Side-chain swaps in a minibinder against RimI

The target is the ribosomal protein S18 acetylase RimI from Wenxinia.

Target sequence: MTSAPRIRPATVADLPAIVRLNVESWRATYRPILPAAFFGARVEEMLAAKWARLPDPGFILLAGDGDRPDGFLAQARGRGTRGGLDLPQPFISAFHVRPDRKGRGIGRALFAALVRRLRDAGEDGVWLEVADGNPGARAAYAALGGTEIAPFDDAIDGHALAARRVIWRWRKKSAENAPGSLDLPPRKP

Starting binder: MEPGKTRILKNPEKNISIAVSAFEDEDGKINYLVMLIGGNGRAEIVFVRDEKLKEELKKILEIKDPKERFEKALELFEKVKELQEKKR

Predicted complex (target, then binder):
């Protein structure tokens, strides 16, 4: 039990810890990619603005206690990319493990808890965006079974960077959709 | 207050709270994230980085009467919020 991470939904009281963790994670990850000036007050203000509210609709899952969480995962609804990509509605807007707590299965536990909640809600997938310059995260997402799709140009605080999307899809229970389960003719395109 | 710690100030008569969280910046300086948590689950966040306002916050946190402490913390929150909105 003590070796397995505890996963719980966050409340608004957890938001200061989420801001701190997100800032620490971005300082550790994006320093080679973004200008040094970004990592002063600017990153703090951007991430505090992001976390001034819980996602609505959506939720945040936390691993660990409220003062010093080991990681968090925020799920929101993606707006979809009109004109091309077939993306599921659930969108991971943030997914971070404290740098000194990596390699302990925390990210896998957060992701498994997310997938369970999404399947229970009748969803069939989830996606996120990741910078090309973050090979550690890309490897972790691949290990979770994610599929990378074509790169796109992104920006953080006006600074361009290459990025890509990672998609997960899973099958719903097939009993309701089995061929011949209805006494009606198949729908035409 | 040490970095990574959060102190919660509760209003005993209303379902609102103020969280004060110590934040170490890139240069090791301690600043404070202050969050007003409403009874409806919505929150507002400000940063206290100005040295004069940080000293004021530290004095507020030492107030022994919980009601007075909360009221003074709320006053500081509103002052900082107003200052930050002017900077846009």
């Amino acid at each position: 039990m003590t070796s397995a991470p505890r996963i719980r939904p966050a409340t608004v009281a957890d938001l200061p810890a989420i801001v701190r963790l997100n800032v620490e994670s971005w300082r550790a990850t994006y320093r080679p990619i973004l200008p040094a000036a970004f990592f002063g007050a600017r990153v703090e203000e951007m991430l505090a603005a992001k976390w001034a509210r819980l996602p609505d609709p959506g939720f945040i899952l936390l691993a660990g206690d409220g003062d010093r969480p080991d990681g968090f995962l925020a799920q929101a609804r993606g707006r979809g990319t009109r004109g091309g990509l077939d993306l599921p509605q659930p969108f991971i807007s943030a997914f971070h493990v404290r740098p000194d707590r990596k390699g302990r299965g925390i990210g896998r536990a957060l992701f498994a808890a997310l997938v369970r909640r999404l399947r229970d809600a009748g969803e069939d997938g989830v996606w996120l965006e990741v910078a090309d310059g973050n090979p550690g995260a890309r490897a972790a997402y691949a290990a979770l079974g994610g599929t990378e799709i074509a790169p796109f140009d992104d920006a953080i605080d006006g600074h361009a960077l290459a990025a890509r999307r990672v998609i997960w899809r899973w099958r719903k229970k097939s009993a309701e959709n089995a061929p011949g389960s209805l006494d009606l003719p198949p729908r035409k395109p | 207050m040490e970095p990574g710690k959060t102190r919660i100030l509760k209003n005993p008569e209303k379902n609102i709270s103020i969280a004060v969280s110590a934040f170490e910046d890139e240069d090791g300086k301690i600043n404070y994230l202050v969050m007003l948590i409403g009874g409806n689950g919505r929150a507002e966040i400000v940063f206290v980085r100005d040295e004069k306002l940080k000293e004021e916050l530290k004095k507020i946190l030492e107030i022994k009467d919980p009601k007075e402490r909360f009221e003074k913390a709320l006053e500081l929150f509103e002052k900082v919020k107003e200052l930050q909105e002017k900077k846009r």

Nothing here was tested at the bench, so every structure and every effect on binding is a model's prediction.

Round 1 is F47L, on the binder's fourth strand, where the phenylalanine rests against target E44, E45 and A48. My guess from the prediction is that the swap weakens binding, so the starting design remains the current lead. Leucine still reaches the glutamates but loses A48, and binder E26 leaves target F39. The broad ring probably covers this stretch of helix better.

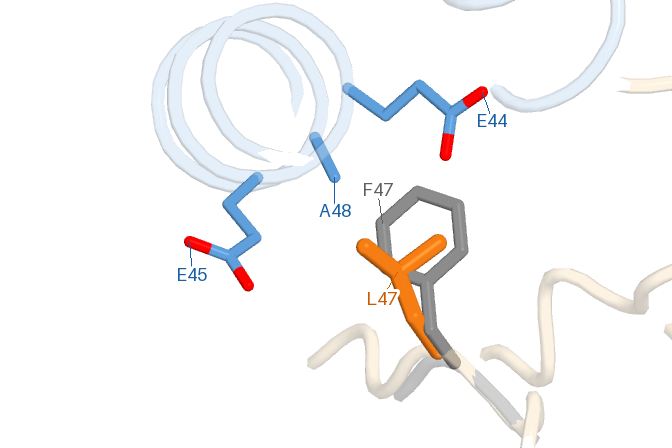
F47L beside target E44, E45 and A48, with the old side chain gray, the new one orange and target residues blue. Each close-up shows one of several predicted models, with close polar atoms joined by dashes; some don't hold up in repeat predictions, and the text doesn't count them.

Round 2 tries E26M in a binder loop, where the glutamate forms a salt bridge with target R31 and leans on F39. Taken on its own, the swap appears in the model to disfavor binding strongly, and it is dropped. Methionine lies against target R27 and F39. The salt bridge is gone, though the contacts alone do not establish why the cost is so large.

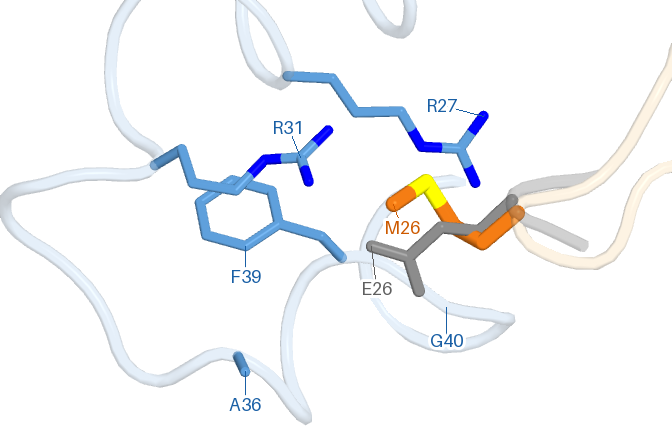
E26M with target R27, R31 and F39.

In round 3, F23H replaces a second-strand ring that sits against target R20 and E44. The resulting design is predicted to bind more loosely than the current lead and is set aside. Histidine keeps R20 but loses E44, suggesting that a smaller, more polar ring fills this spot less well.

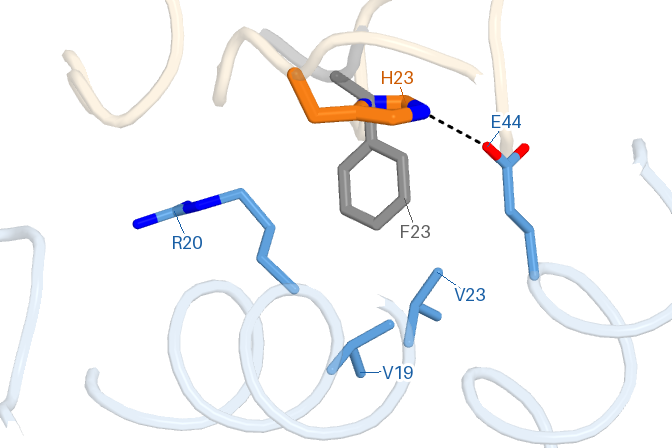
F23H among target V19, R20, V23 and E44.

Round 4 takes the same phenylalanine away from target R20 and E44 with F23E. I expect this to weaken binding greatly, and the lead stands. The model cannot place the binder reliably, so there are no contacts to read. Trading a hydrophobic ring for a charge near target E44 is a plausible cause.

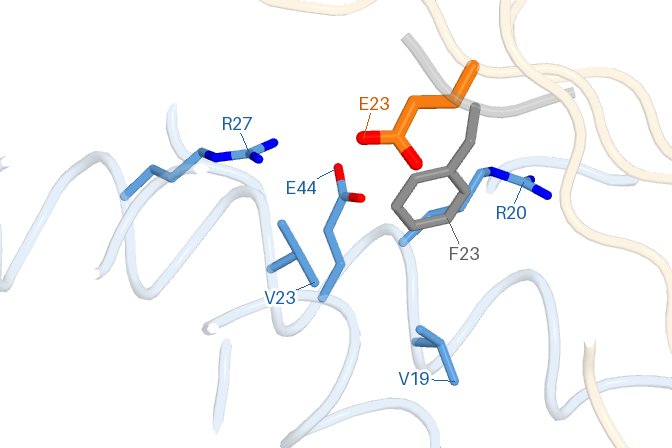
F23E with target V19, R20, V23, R27 and E44.

Round 5 is R49Q, at a binder loop arginine that touches target A41 and makes salt bridges with E44 and E45. By itself, the swap is predicted to disfavor binding heavily, and it is discarded. Again no trustworthy pose emerges. Glutamine is shorter and neutral, so I infer that this acidic patch needs a long, positively charged partner.

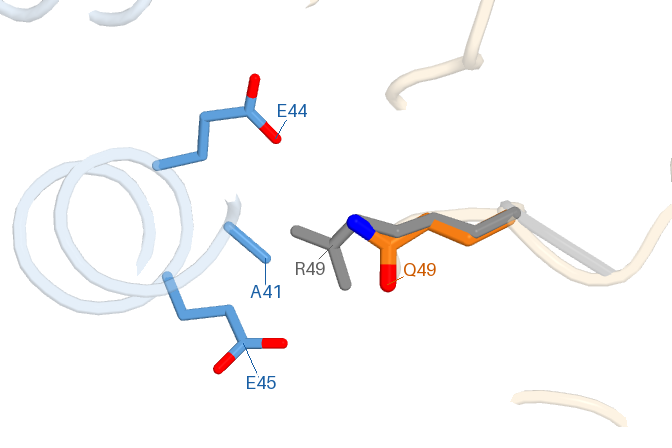
R49Q overlaid on the earlier design's pose, near target A41, E44 and E45.

Round 6 pairs G4Y with I8R. Binder G4, in a loop, hydrogen bonds through its backbone to target R20, while I8, on the first strand, has no lasting contact. The resulting design is predicted to bind more tightly and becomes the current lead, carrying both swaps forward.

The tyrosine lies against target R20 and R68, and the arginine forms a salt bridge with D67 and a hydrogen bond to the A13 backbone. Elsewhere, the backbones of binder A22 and E24 bond to target R20 and R27 respectively, and binder A43 meets target A52, although binder T6 loses its bond to R20. The larger side chains seem to extend the interface, but I cannot divide the credit between them.

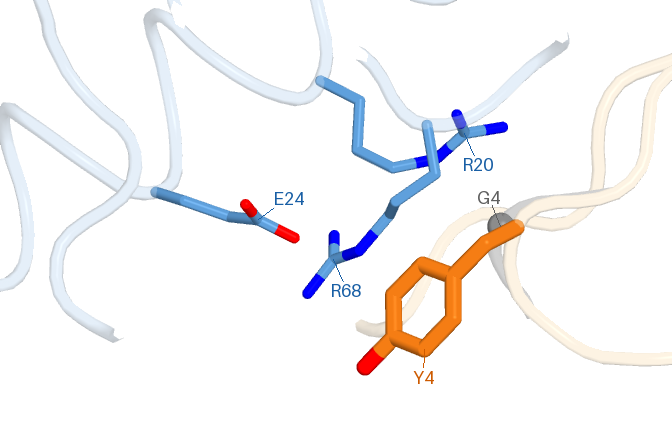
G4Y with target R20, E24 and R68.

Round 7 combines E24W and R49E. Binder E24, on the second strand, has that backbone bond to target R27, and R49 pairs with target E44 and E45. My expectation is that the swaps weaken binding severely, and neither is kept. The binder adopts a different pose, with the tryptophan on target A4 and the new glutamate paired with R116. Repulsion from the acidic patch would fit R49Q, though the tryptophan may contribute.

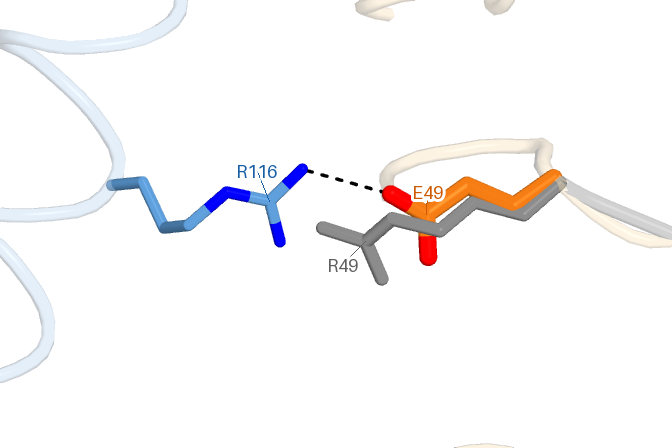
R49E near target R116, with the old binder overlaid on the new pose.

Round 8 tests F23Q, at a ring that in the current lead contacts target V19, R20, V23 and E44. Taken alone, the swap appears to disfavor modelled binding sharply, so phenylalanine stays. Glutamine retains only R20, and binder A22 loses its backbone bond to that arginine while Y4 gains one. Since even a neutral replacement fares badly, lost hydrophobic bulk is the likely common thread.

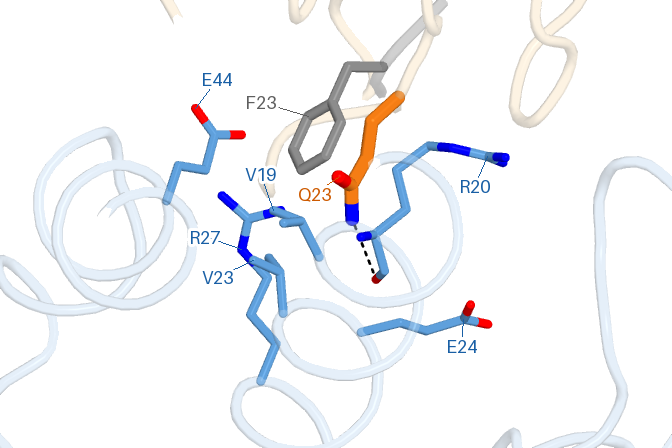
F23Q among target V19, R20, V23 and E44.

Round 9 brings R8H and E71D. Binder R8 engages target D67 and the A13 backbone, whereas E71, in the binder's second helix, makes no persistent contact. This design is predicted to bind about as tightly as the current lead, which is retained. Histidine rests on target A13, binder T6 picks up P16, and the aspartate stays out of the interface. The D67 salt bridge seems dispensable, perhaps because the new packing compensates.

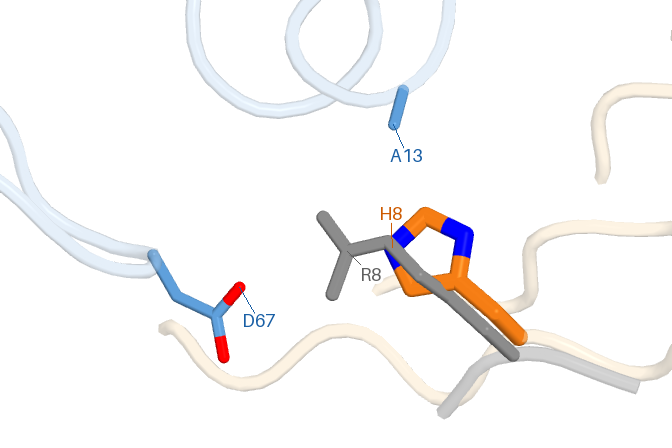
R8H beside target A13 and D67.

Round 10 is K5R, at a first-strand lysine that only grazes target R20 and D67. My guess from the model is that binding is essentially unchanged, and the swap is not adopted. Arginine merely brushes D67, as seems reasonable for a like-for-like charge at the fringe.

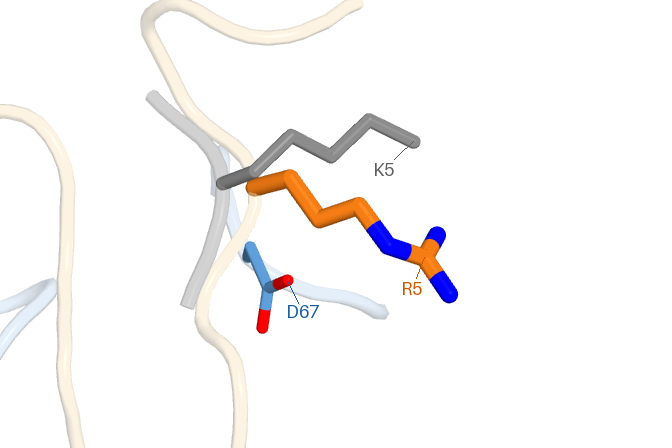
K5R near target D67.

Round 11 makes F47Y and R49Y together, changing the ring on target E44, E45 and A48 and the arginine paired with those glutamates. As a pair, they appear in the prediction to disfavor binding strongly and are dropped. Binder Y47 hydrogen bonds to the side chain and backbone of target E44 and keeps A48, but Y49 hardly reaches A41 and E44. Binder S21 and A22 also lose their bonds to target R20, and F23 leaves V19. I suspect the missing charge at 49, though neither swap is isolated.

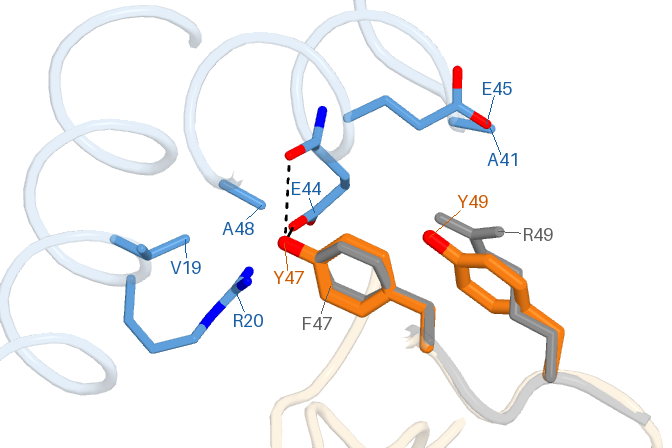
F47Y and R49Y with target A41, E44, E45 and A48.

Round 12 tries I45F on the fourth strand, where isoleucine contacts target A48 and A52. The resulting design is predicted to bind more tightly than the current lead and takes its place. The ring spreads across target E45, A48 and A49, while binder E24 gives up its backbone bond to R27. Alanines leave a helix surface low and open, which probably suits a large, flat side chain.

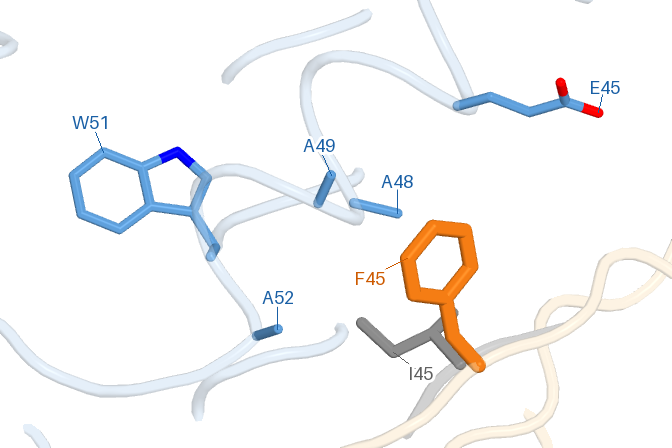
I45F over target E45, A48, A49 and A52.

Round 13 is E26K. The binder glutamate now touches target R27, pairs with R31 and hydrogen bonds to the G40 backbone. I expect the swap to leave binding about where it was, and the lead keeps its glutamate. Lysine lies against R27 and G40 without the salt bridge. That bridge is therefore unlikely to be essential, at least in this lead, and the large predicted cost of methionine remains unexplained.

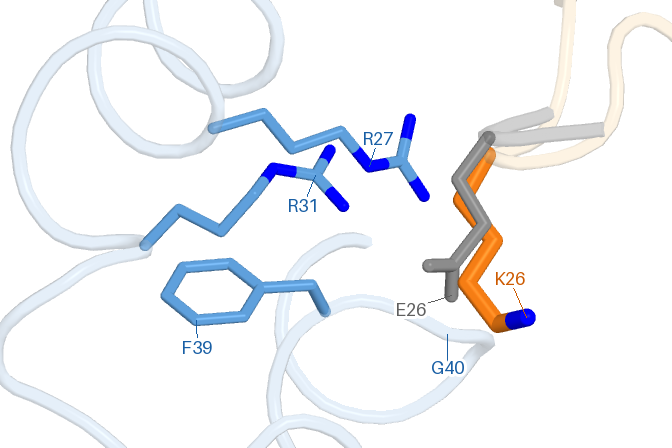
E26K with target R27, R31, F39 and G40.

Round 14 couples F23E with D25Y on the second strand. Binder F23 currently rests on target V19 and R20, and D25 skims R27 and E44. Together, the swaps appear to disfavor predicted binding, and both are left behind. The new glutamate keeps R20 and pairs with R27, but loses V19 and sits close to the like charge of E44. The tyrosine lies on target R27 and E44, while binder E26 loses R27 and G40 and binder T6 regains R20. These gains apparently do not replace the phenylalanine.

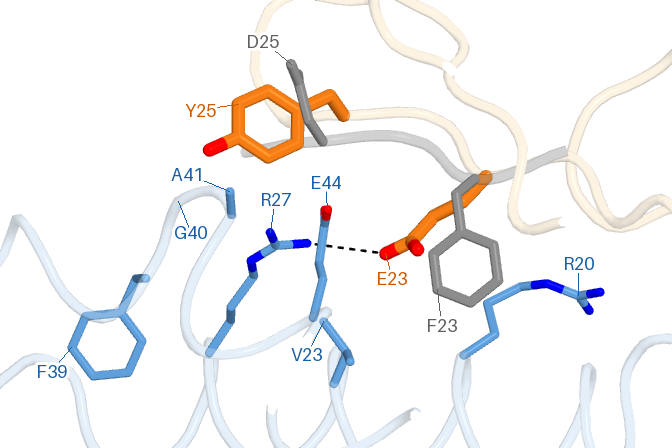
F23E and D25Y with target R20, R27 and E44.

Round 15 joins I37A and R42K. Binder I37, on the third strand, touches target V12, and R42, on the fourth, lies against the similarly charged R53. The design is predicted to bind about as well as the current lead, which stays. Alanine scarcely reaches V12, and lysine leaves the like charges close. Binder M35 shifts from target L15 to V12, perhaps covering for the isoleucine, amid other small packing changes.

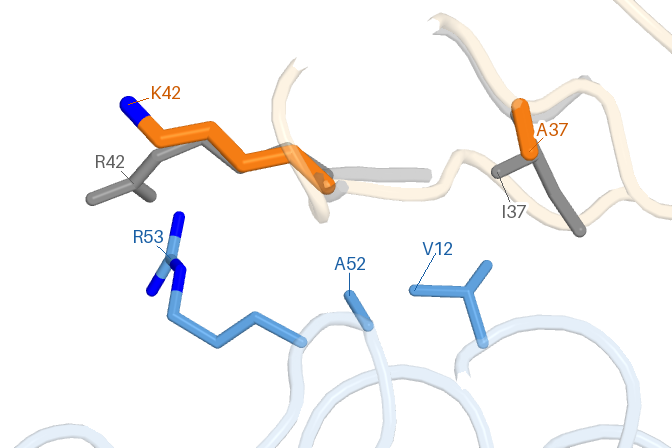
I37A and R42K with target V12, A52 and R53.

Round 16 makes A43W and F47R on the fourth strand. Binder A43 nestles against target A52, their backbones hydrogen bonded, and F47 covers target E44, E45 and A48. My guess from the prediction is that the pair greatly weakens binding, and it is not kept. The model finds no dependable pose. Tryptophan may crowd the close backbone approach, or arginine may replace the ring poorly; I cannot separate these possibilities.

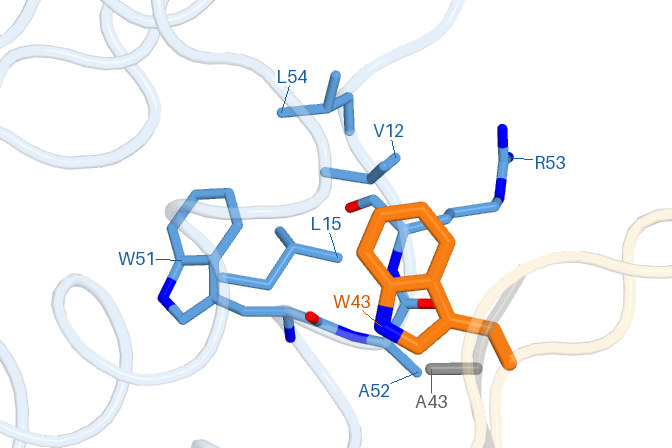
A43W overlaid on the earlier design's pose, near target W51, A52 and R53.

The best design overall comes from round 12 and carries G4Y, I8R and I45F. It is predicted to bind far better than the start, with a confidently modelled interface.

Final binder: MEPYKTRRLKNPEKNISIAVSAFEDEDGKINYLVMLIGGNGRAEFVFVRDEKLKEELKKILEIKDPKERFEKALELFEKVKELQEKKR

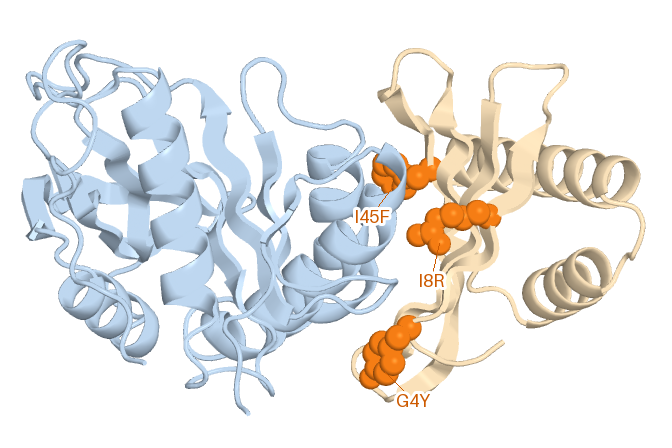
The whole final complex, with the target pale blue, the binder pale orange and the side chains that differ from the start as orange spheres.

For this target, the predictions favor a binder sheet that lays hydrophobic side chains across the helices: F23 on target V19 and R20, F45 on target E45, A48 and A49, and F47 on target E44, E45 and A48. They also favor arginine at binder 49, facing the acidic E44 and E45. Binder Y4 and R8 help as a pair by reaching target R20, R68, A13 and D67, though histidine seems tolerated at 8. Binder L33 and M35 cover the area around target P16, and A43 fits closely against A52, but none was varied alone.

Binder positions 5, 37 and 42 seem to tolerate the swaps tried, and 26 accepts lysine, though methionine fared badly. The predictions argue against polar replacements at 23, leucine at 47 and loss of the positive charge at 49, and, less certainly, against bulk at 43.